The target was a DUF2533 domain-containing protein from Paenibacillus.

Target sequence: MSVHEAITKHTRKQNAHLERFLKLEERREQAIDEAVRLCAEGRPFSVETINAITGEINAHATQGISPTRVYVTPAMIEDFVRRSK

Starting minibinder sequence: SMKEEFAKRMQELIEILEKFDDKDAKTLALFLKIIKTLVKYSPNEATIKKLKIYIKDVEVVYEDIENKEVKILAQKTLNLFEYIKKKLEEASQ

All structures and binding outcomes described here were computed, not measured.

The first variant carried K23->Q in helix 2 of the binder. The starting design could not be placed reliably on the target, so K23 had no assignable contacts. The variant was predicted to gain greatly in affinity and became the baseline, the best design so far. Q23 only grazed target R12, suggesting that the benefit came less from a new contact than from removing a positive charge near that arginine.

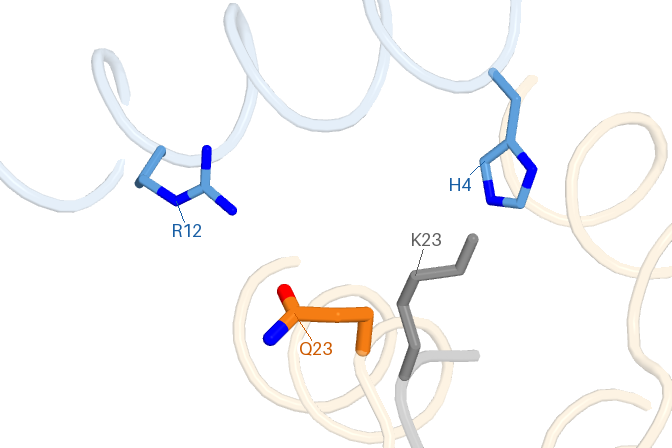
Binder K23->Q with target H4 and R12, showing the old side chain in gray, the new one in orange and target residues in blue. Here and below, any dashes link polar atoms that lie close in one sampled model; the text goes by what most predictions agree on, which may be fewer bonds.

K50->Q changed a helix 3 lysine that rested against target I65. The variant was predicted to bind far less strongly than the baseline and was set aside. It had no dependable binding geometry, leaving no contacts to explain the loss.

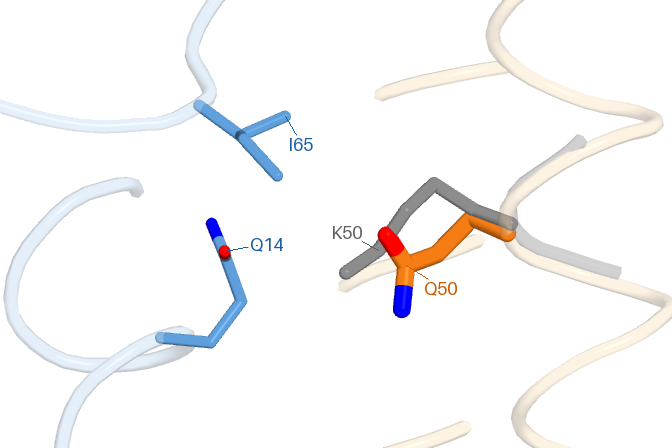
Binder K50->Q, superimposed on the earlier pose, with target Q14 and I65.

The binder was next changed by F31->I in helix 2, where the phenylalanine lay against target I7 and T11. What followed was an enhancement of predicted binding, and the change joined the baseline. I31 retained the contact with T11, while binder V61 now met target I7. The smaller hydrophobic side chain may have let neighboring parts of the binder settle against the target helix.

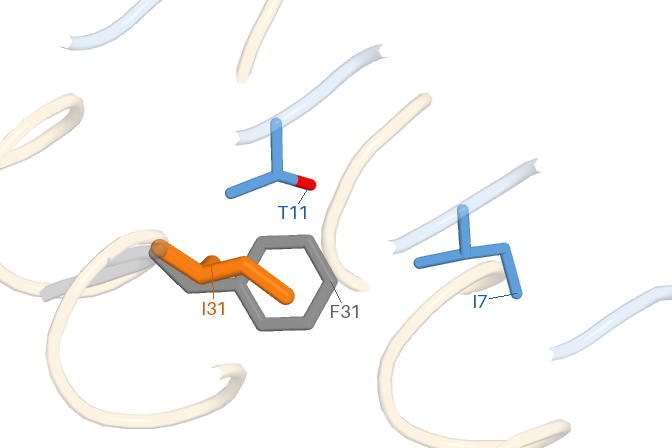
Binder F31->I with target I7 and T11.

D57->H replaced a helix 3 aspartate that contacted target I7. The change was computed to be destabilizing for binding and was not kept. H57 hydrogen-bonded to target Q14 and touched I65, but with the binder docked differently. These contacts apparently did not make up for leaving the earlier arrangement.

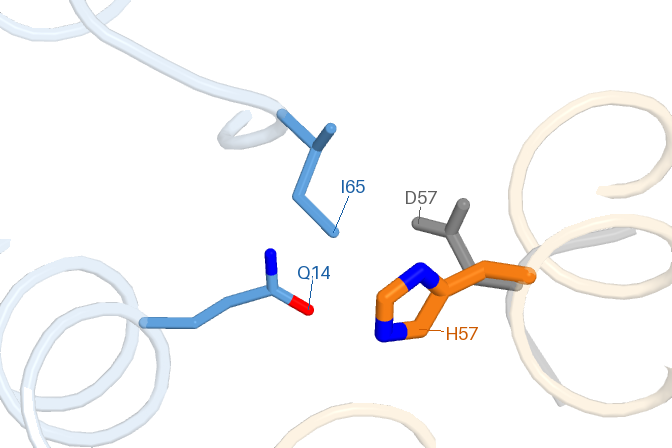
Binder D57->H with target Q14 and I65, the old binder superimposed on the new pose.

Y41->F was evaluated in helix 2, where the tyrosine contacted target F21, L22, E25, P67 and R69 and had a backbone hydrogen bond to R69. This binder was predicted to bind about as strongly as the baseline, which kept Y41. F41 preserved the hydrogen bond and all the packing except that on R69, and binder Q23 gained a hydrogen bond to target R12. The aromatic ring thus seemed to matter more than its hydroxyl.

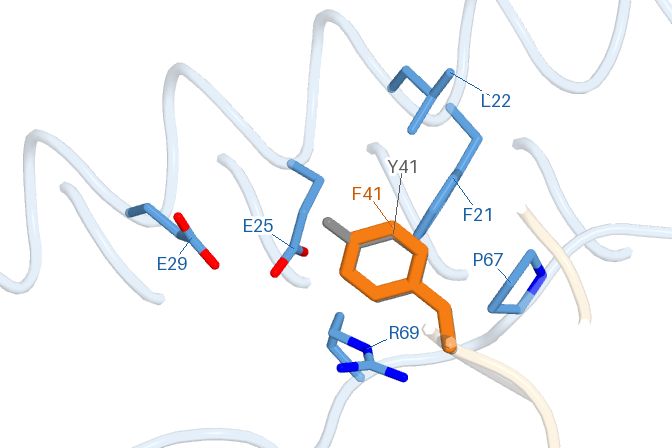
Binder Y41->F with target F21, L22, E25, E29, P67 and R69.

D24->L and I34->L were combined in helix 2. D24 had only brushed target H4, whereas I34 sat among target T11, Q14, N15 and L18. Modelled in complex with the target, the variant appeared a much weaker binder and was dropped. L24 lay against H4, and L34 against Q14 and L18, with a backbone hydrogen bond to N15. Despite some gains elsewhere, binder L30, T37 and Y41 lost packing on target N15, F21 and E25, respectively. Helix 2 may have been seated less well, although neither change could be blamed individually.

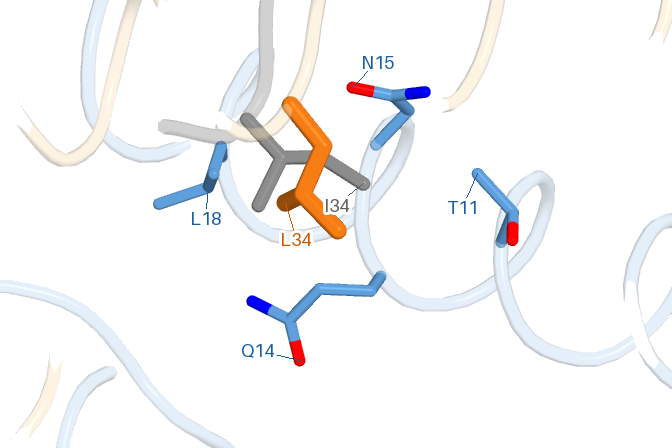
Binder I34->L with target T11, Q14, N15 and L18.

E59->K reversed the charge of a helix 3 residue with no persistent target contact. The variant was predicted to keep roughly the affinity of the baseline and was not adopted. K59 likewise made no lasting contact, which probably explained the tolerance, although binder K50 lost its packing on target I65.

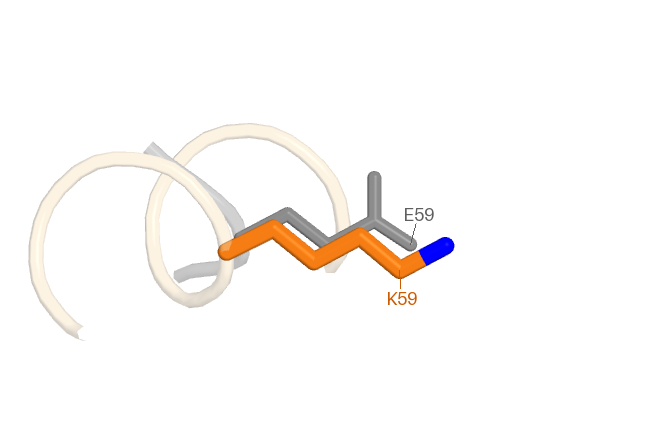
Binder E59->K, with no target residue near enough to be drawn.

I34->W was paired with S42->A. I34 contacted target T11, Q14, N15 and L18, and S42, in the loop after helix 2, lightly touched target P67. In the prediction, the variant bound far less strongly than the baseline, and both changes were discarded. No reliable complex emerged. Tryptophan may have been too bulky for so close a fit between helices, but the loop change could also have contributed.

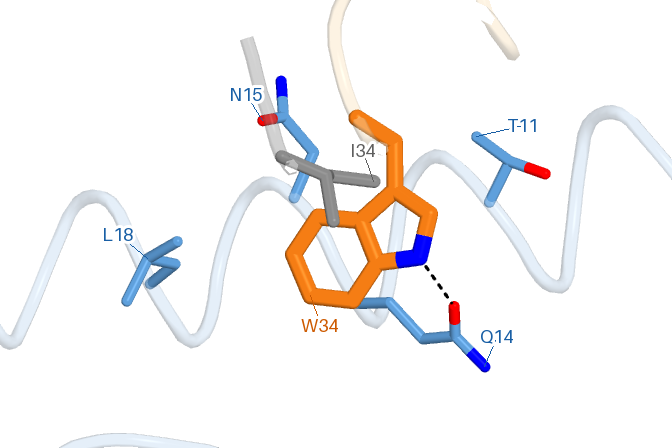
Binder I34->W with target T11, Q14, N15 and L18.

The binder was then changed by I34->V alone, shortening the side chain that lay among target T11, Q14, N15 and L18. A large impairment of predicted binding followed, and I34 stayed. The binder took up a different position, with V34 against target L18, F21, L22 and P67. Isoleucine's extra carbon may have helped hold the helices in register.

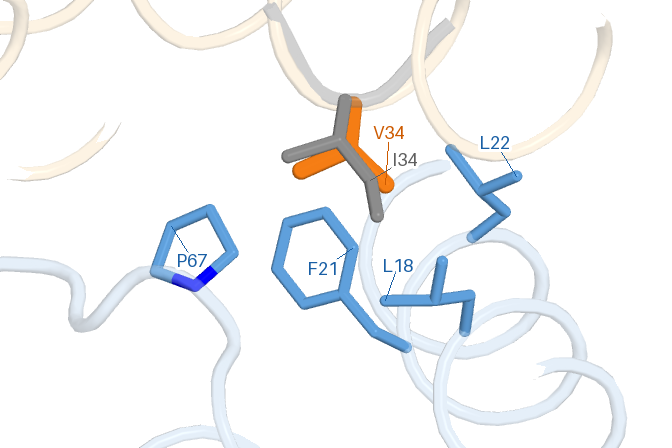
Binder I34->V with target L18, F21, L22 and P67, the old binder superimposed on the new pose.

K50->Q and E59->K were made together in helix 3. In this baseline, K50 hydrogen-bonded to target Q14 and leaned on I65, while E59 had no regular partner on the target. The pair was computed to be stabilizing for binding, and both were carried forward. Q50 stayed against I65, and K59 remained without a steady contact. Binder Y54 gained a hydrogen bond to target H10, and binder V61 left target I7. Because E59->K alone had been neutral, and K50->Q alone very unfavorable before F31->I was present, the effect of Q50 probably depended on I31, K59 or both.

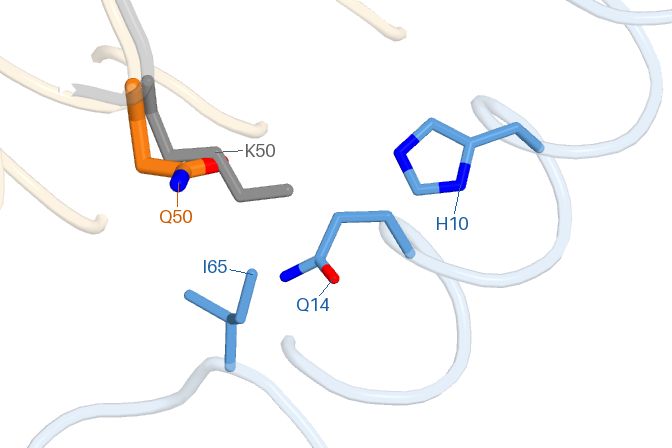
Binder K50->Q with target H10, Q14 and I65.

S42->K was evaluated at the loop serine that skimmed target P67. This binder was predicted to bind much more weakly than the baseline and was not retained. K42 found no stable partner, and the binder docked differently. The small serine may have supported a local loop shape that lysine did not.

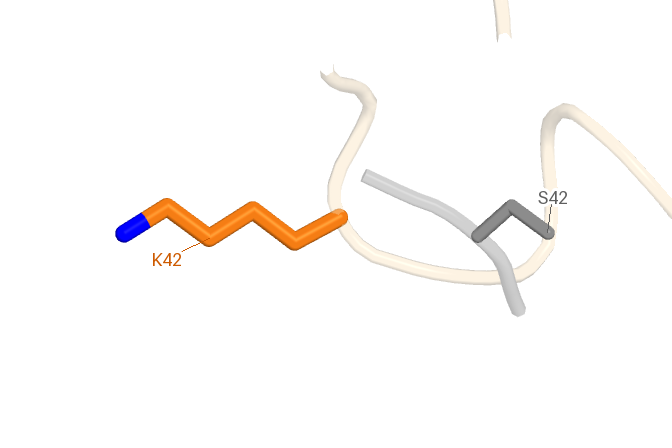
Binder S42->K, the old binder superimposed on the new pose, with no target residue near enough to be drawn.

I31->L and Y41->T were combined in helix 2. I31 touched target T11, while Y41 lay against target F21, L22, E25 and P67 with a backbone hydrogen bond to R69. The modelled variant was seemingly a far weaker binder, and the baseline stood. L31 only grazed target L18, and T41 hydrogen-bonded to R69 without the ring's packing. The binder shifted, its L30 moving from target T11 and R12 to E19 and its D24 losing a hydrogen bond to target H4. Loss of the ring was a plausible cause, though the two changes were not separated.

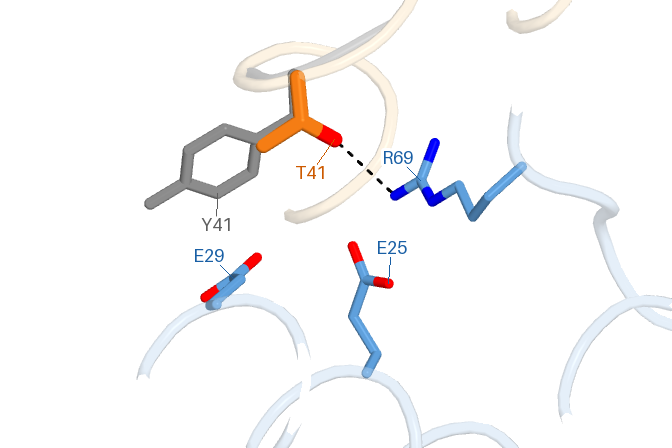
Binder Y41->T with target E25, E29 and R69, the old binder superimposed on the new pose.

I34->V was repeated on the baseline containing Q50 and K59, where I34 still met target T11, Q14, N15 and L18. The variant was predicted to lose a great deal of affinity and was set aside. V34 kept all those partners but T11. Binder L30 also lost target R12 and N15, and binder I31 lost T11. The shorter side chain seemed to loosen this whole patch, which a new hydrogen bond from binder Q50 to target Q14 did not offset.

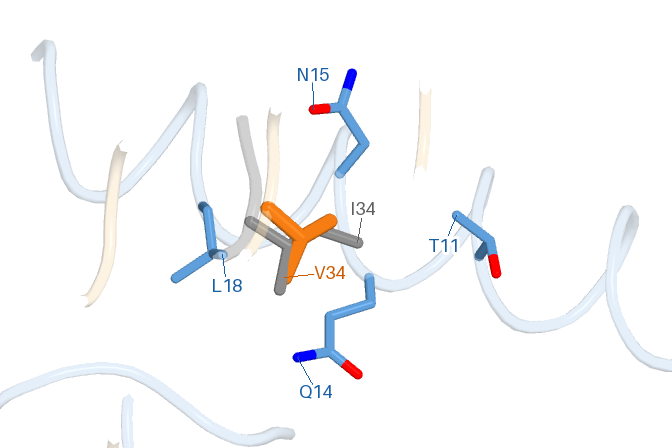
Binder I34->V with target T11, Q14, N15 and L18.

T37->Q changed a helix 2 threonine nestled against target L18, F21 and L22. The variant was expected to bind far less strongly than the baseline, so T37 remained. Q37 contacted only L22, and binder Y41 lost its packing on target P67. A longer side chain ending in a polar amide probably fitted this hydrophobic patch poorly.

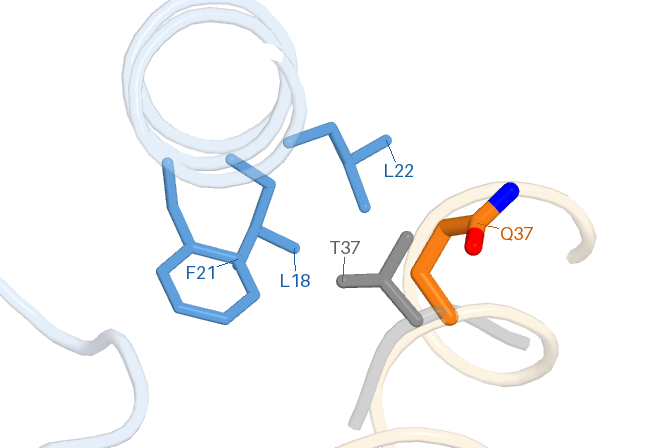
Binder T37->Q with target L18, F21 and L22.

The binder was changed by Q50->L, at the helix 3 glutamine resting on target I65. Predicted binding was severely impaired, and Q50 was kept. L50 still met I65, but the hydrogen bond from binder Y54 to target H10 disappeared. Touching I65 was apparently not enough, and glutamine may have helped position Y54 one helical turn away.

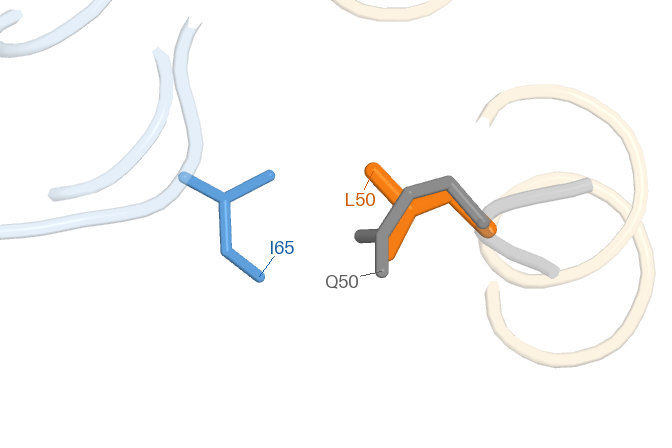
Binder Q50->L with target I65.

S42->N placed an amide at the loop position that lightly contacted target P67. The computed verdict was strongly destabilizing for binding, and the change was dropped. N42 had no consistent target contact. Losing so marginal a contact hardly explained the size of the effect, which again hinted at a constraint on loop shape or space.

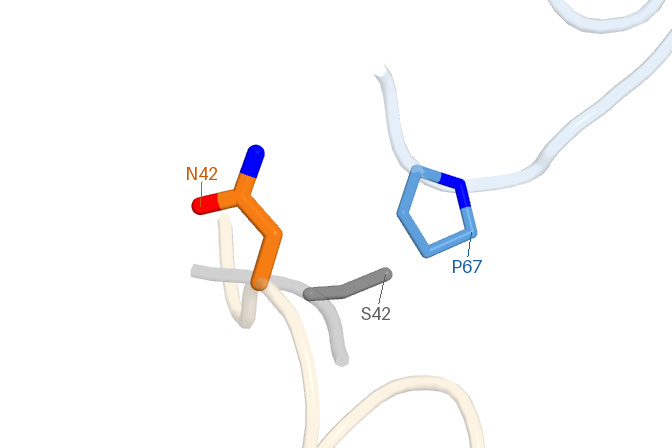
Binder S42->N with target P67.

I34->N was evaluated, putting a polar side chain where isoleucine met target T11, Q14, N15 and L18. This binder was predicted to bind about as strongly as the baseline, which retained I34. N34 packed against Q14, N15 and L18 and hydrogen-bonded to N15 and the backbone of T11. Binder Y54 switched its hydrogen bond from target H10 to Q14, and binder V61 regained target I7. On this largely polar patch, hydrogen bonds could apparently substitute for nonpolar packing. Unlike leucine and valine, asparagine also stayed engaged with T11.

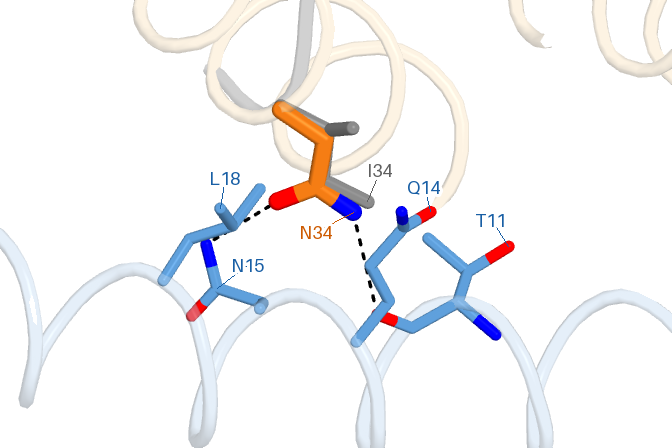
Binder I34->N with target T11, Q14, N15 and L18.

T37->Y introduced an aromatic ring where threonine contacted target L18, F21 and L22. Modelled with the target, the variant appeared a much weaker binder and was not kept. Its placement on the target was uncertain, but together with T37->Q the result suggested little room for a larger side chain.

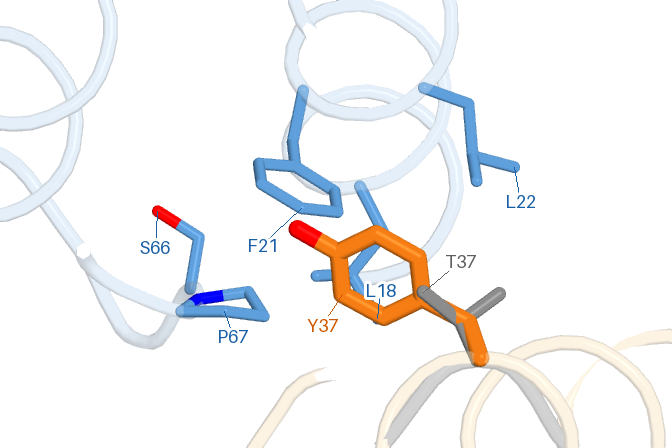
Binder T37->Y, superimposed on the earlier pose, with target L18, F21, L22, S66 and P67.

T27->Y changed a helix 2 threonine in glancing contact with target I7, T8 and T11. The variant was predicted to lose affinity, and T27 stayed. Y27 lay against target Q14 and L18 in a different binding arrangement, perhaps because the ring could not fit where threonine had been.

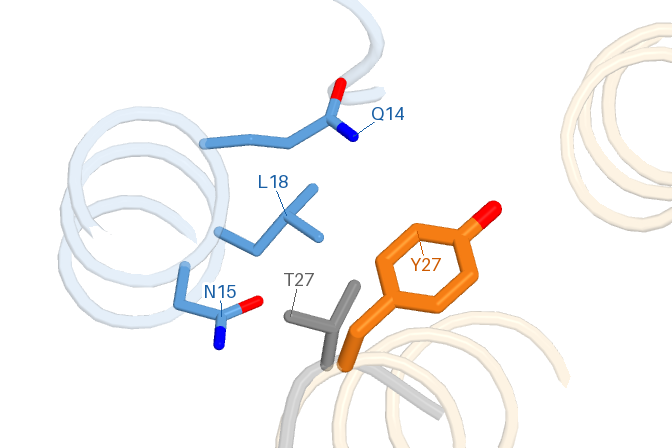
Binder T27->Y with target Q14, N15 and L18, the old binder superimposed on the new pose.

The best design overall carried K23->Q, F31->I, K50->Q and E59->K. It had a confidently modelled interface and was predicted to bind far better than the starting design.

Final sequence: SMKEEFAKRMQELIEILEKFDDQDAKTLALILKIIKTLVKYSPNEATIKQLKIYIKDVKVVYEDIENKEVKILAQKTLNLFEYIKKKLEEASQ

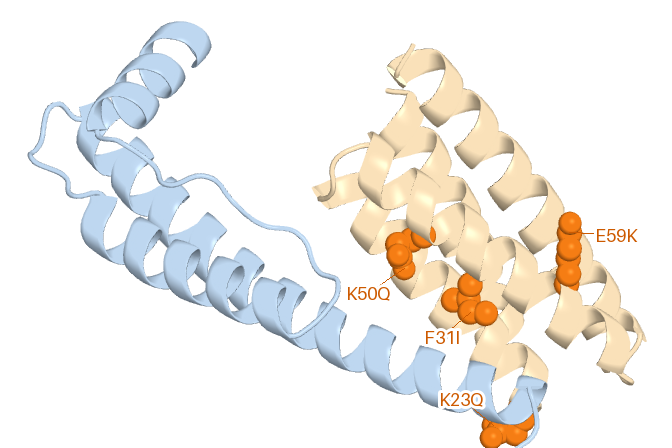
The final complex, with the target in pale blue, the binder in pale orange and side chains that differ from the start as orange spheres.

Taken together, the predictions favored a binder that laid helix 2 closely along the target helix. Binder L30, I31 and I34 covered the stretch from target T11 to L18, with isoleucine preferred to phenylalanine at position 31. Position 34 suited a side chain that engaged both ends of that stretch, either isoleucine or a hydrogen-bonding asparagine. Binder T37 and L38 met the hydrophobic patch around target L18, with a compact residue favored at 37. An aromatic ring at binder position 41, tyrosine or phenylalanine, covered target F21, L22, E25 and P67, and serine was preferred in the loop just after it.

On helix 3, the predictions favored glutamine at 50 against target I65, at least alongside binder I31 and K59, with binder Y54 hydrogen-bonded to target H10. Binder D57 and V60 met target I7, and binder D24, V61 and D64 met target H4. Neutral glutamine was preferred to lysine at binder position 23, near target R12. The predictions argued against larger side chains at binder positions 27, 37 and 42, valine at 34, leucine at 50 and histidine at 57. Leucine or tryptophan at 34 and threonine at 41 also fared poorly, although each was assessed only together with another change.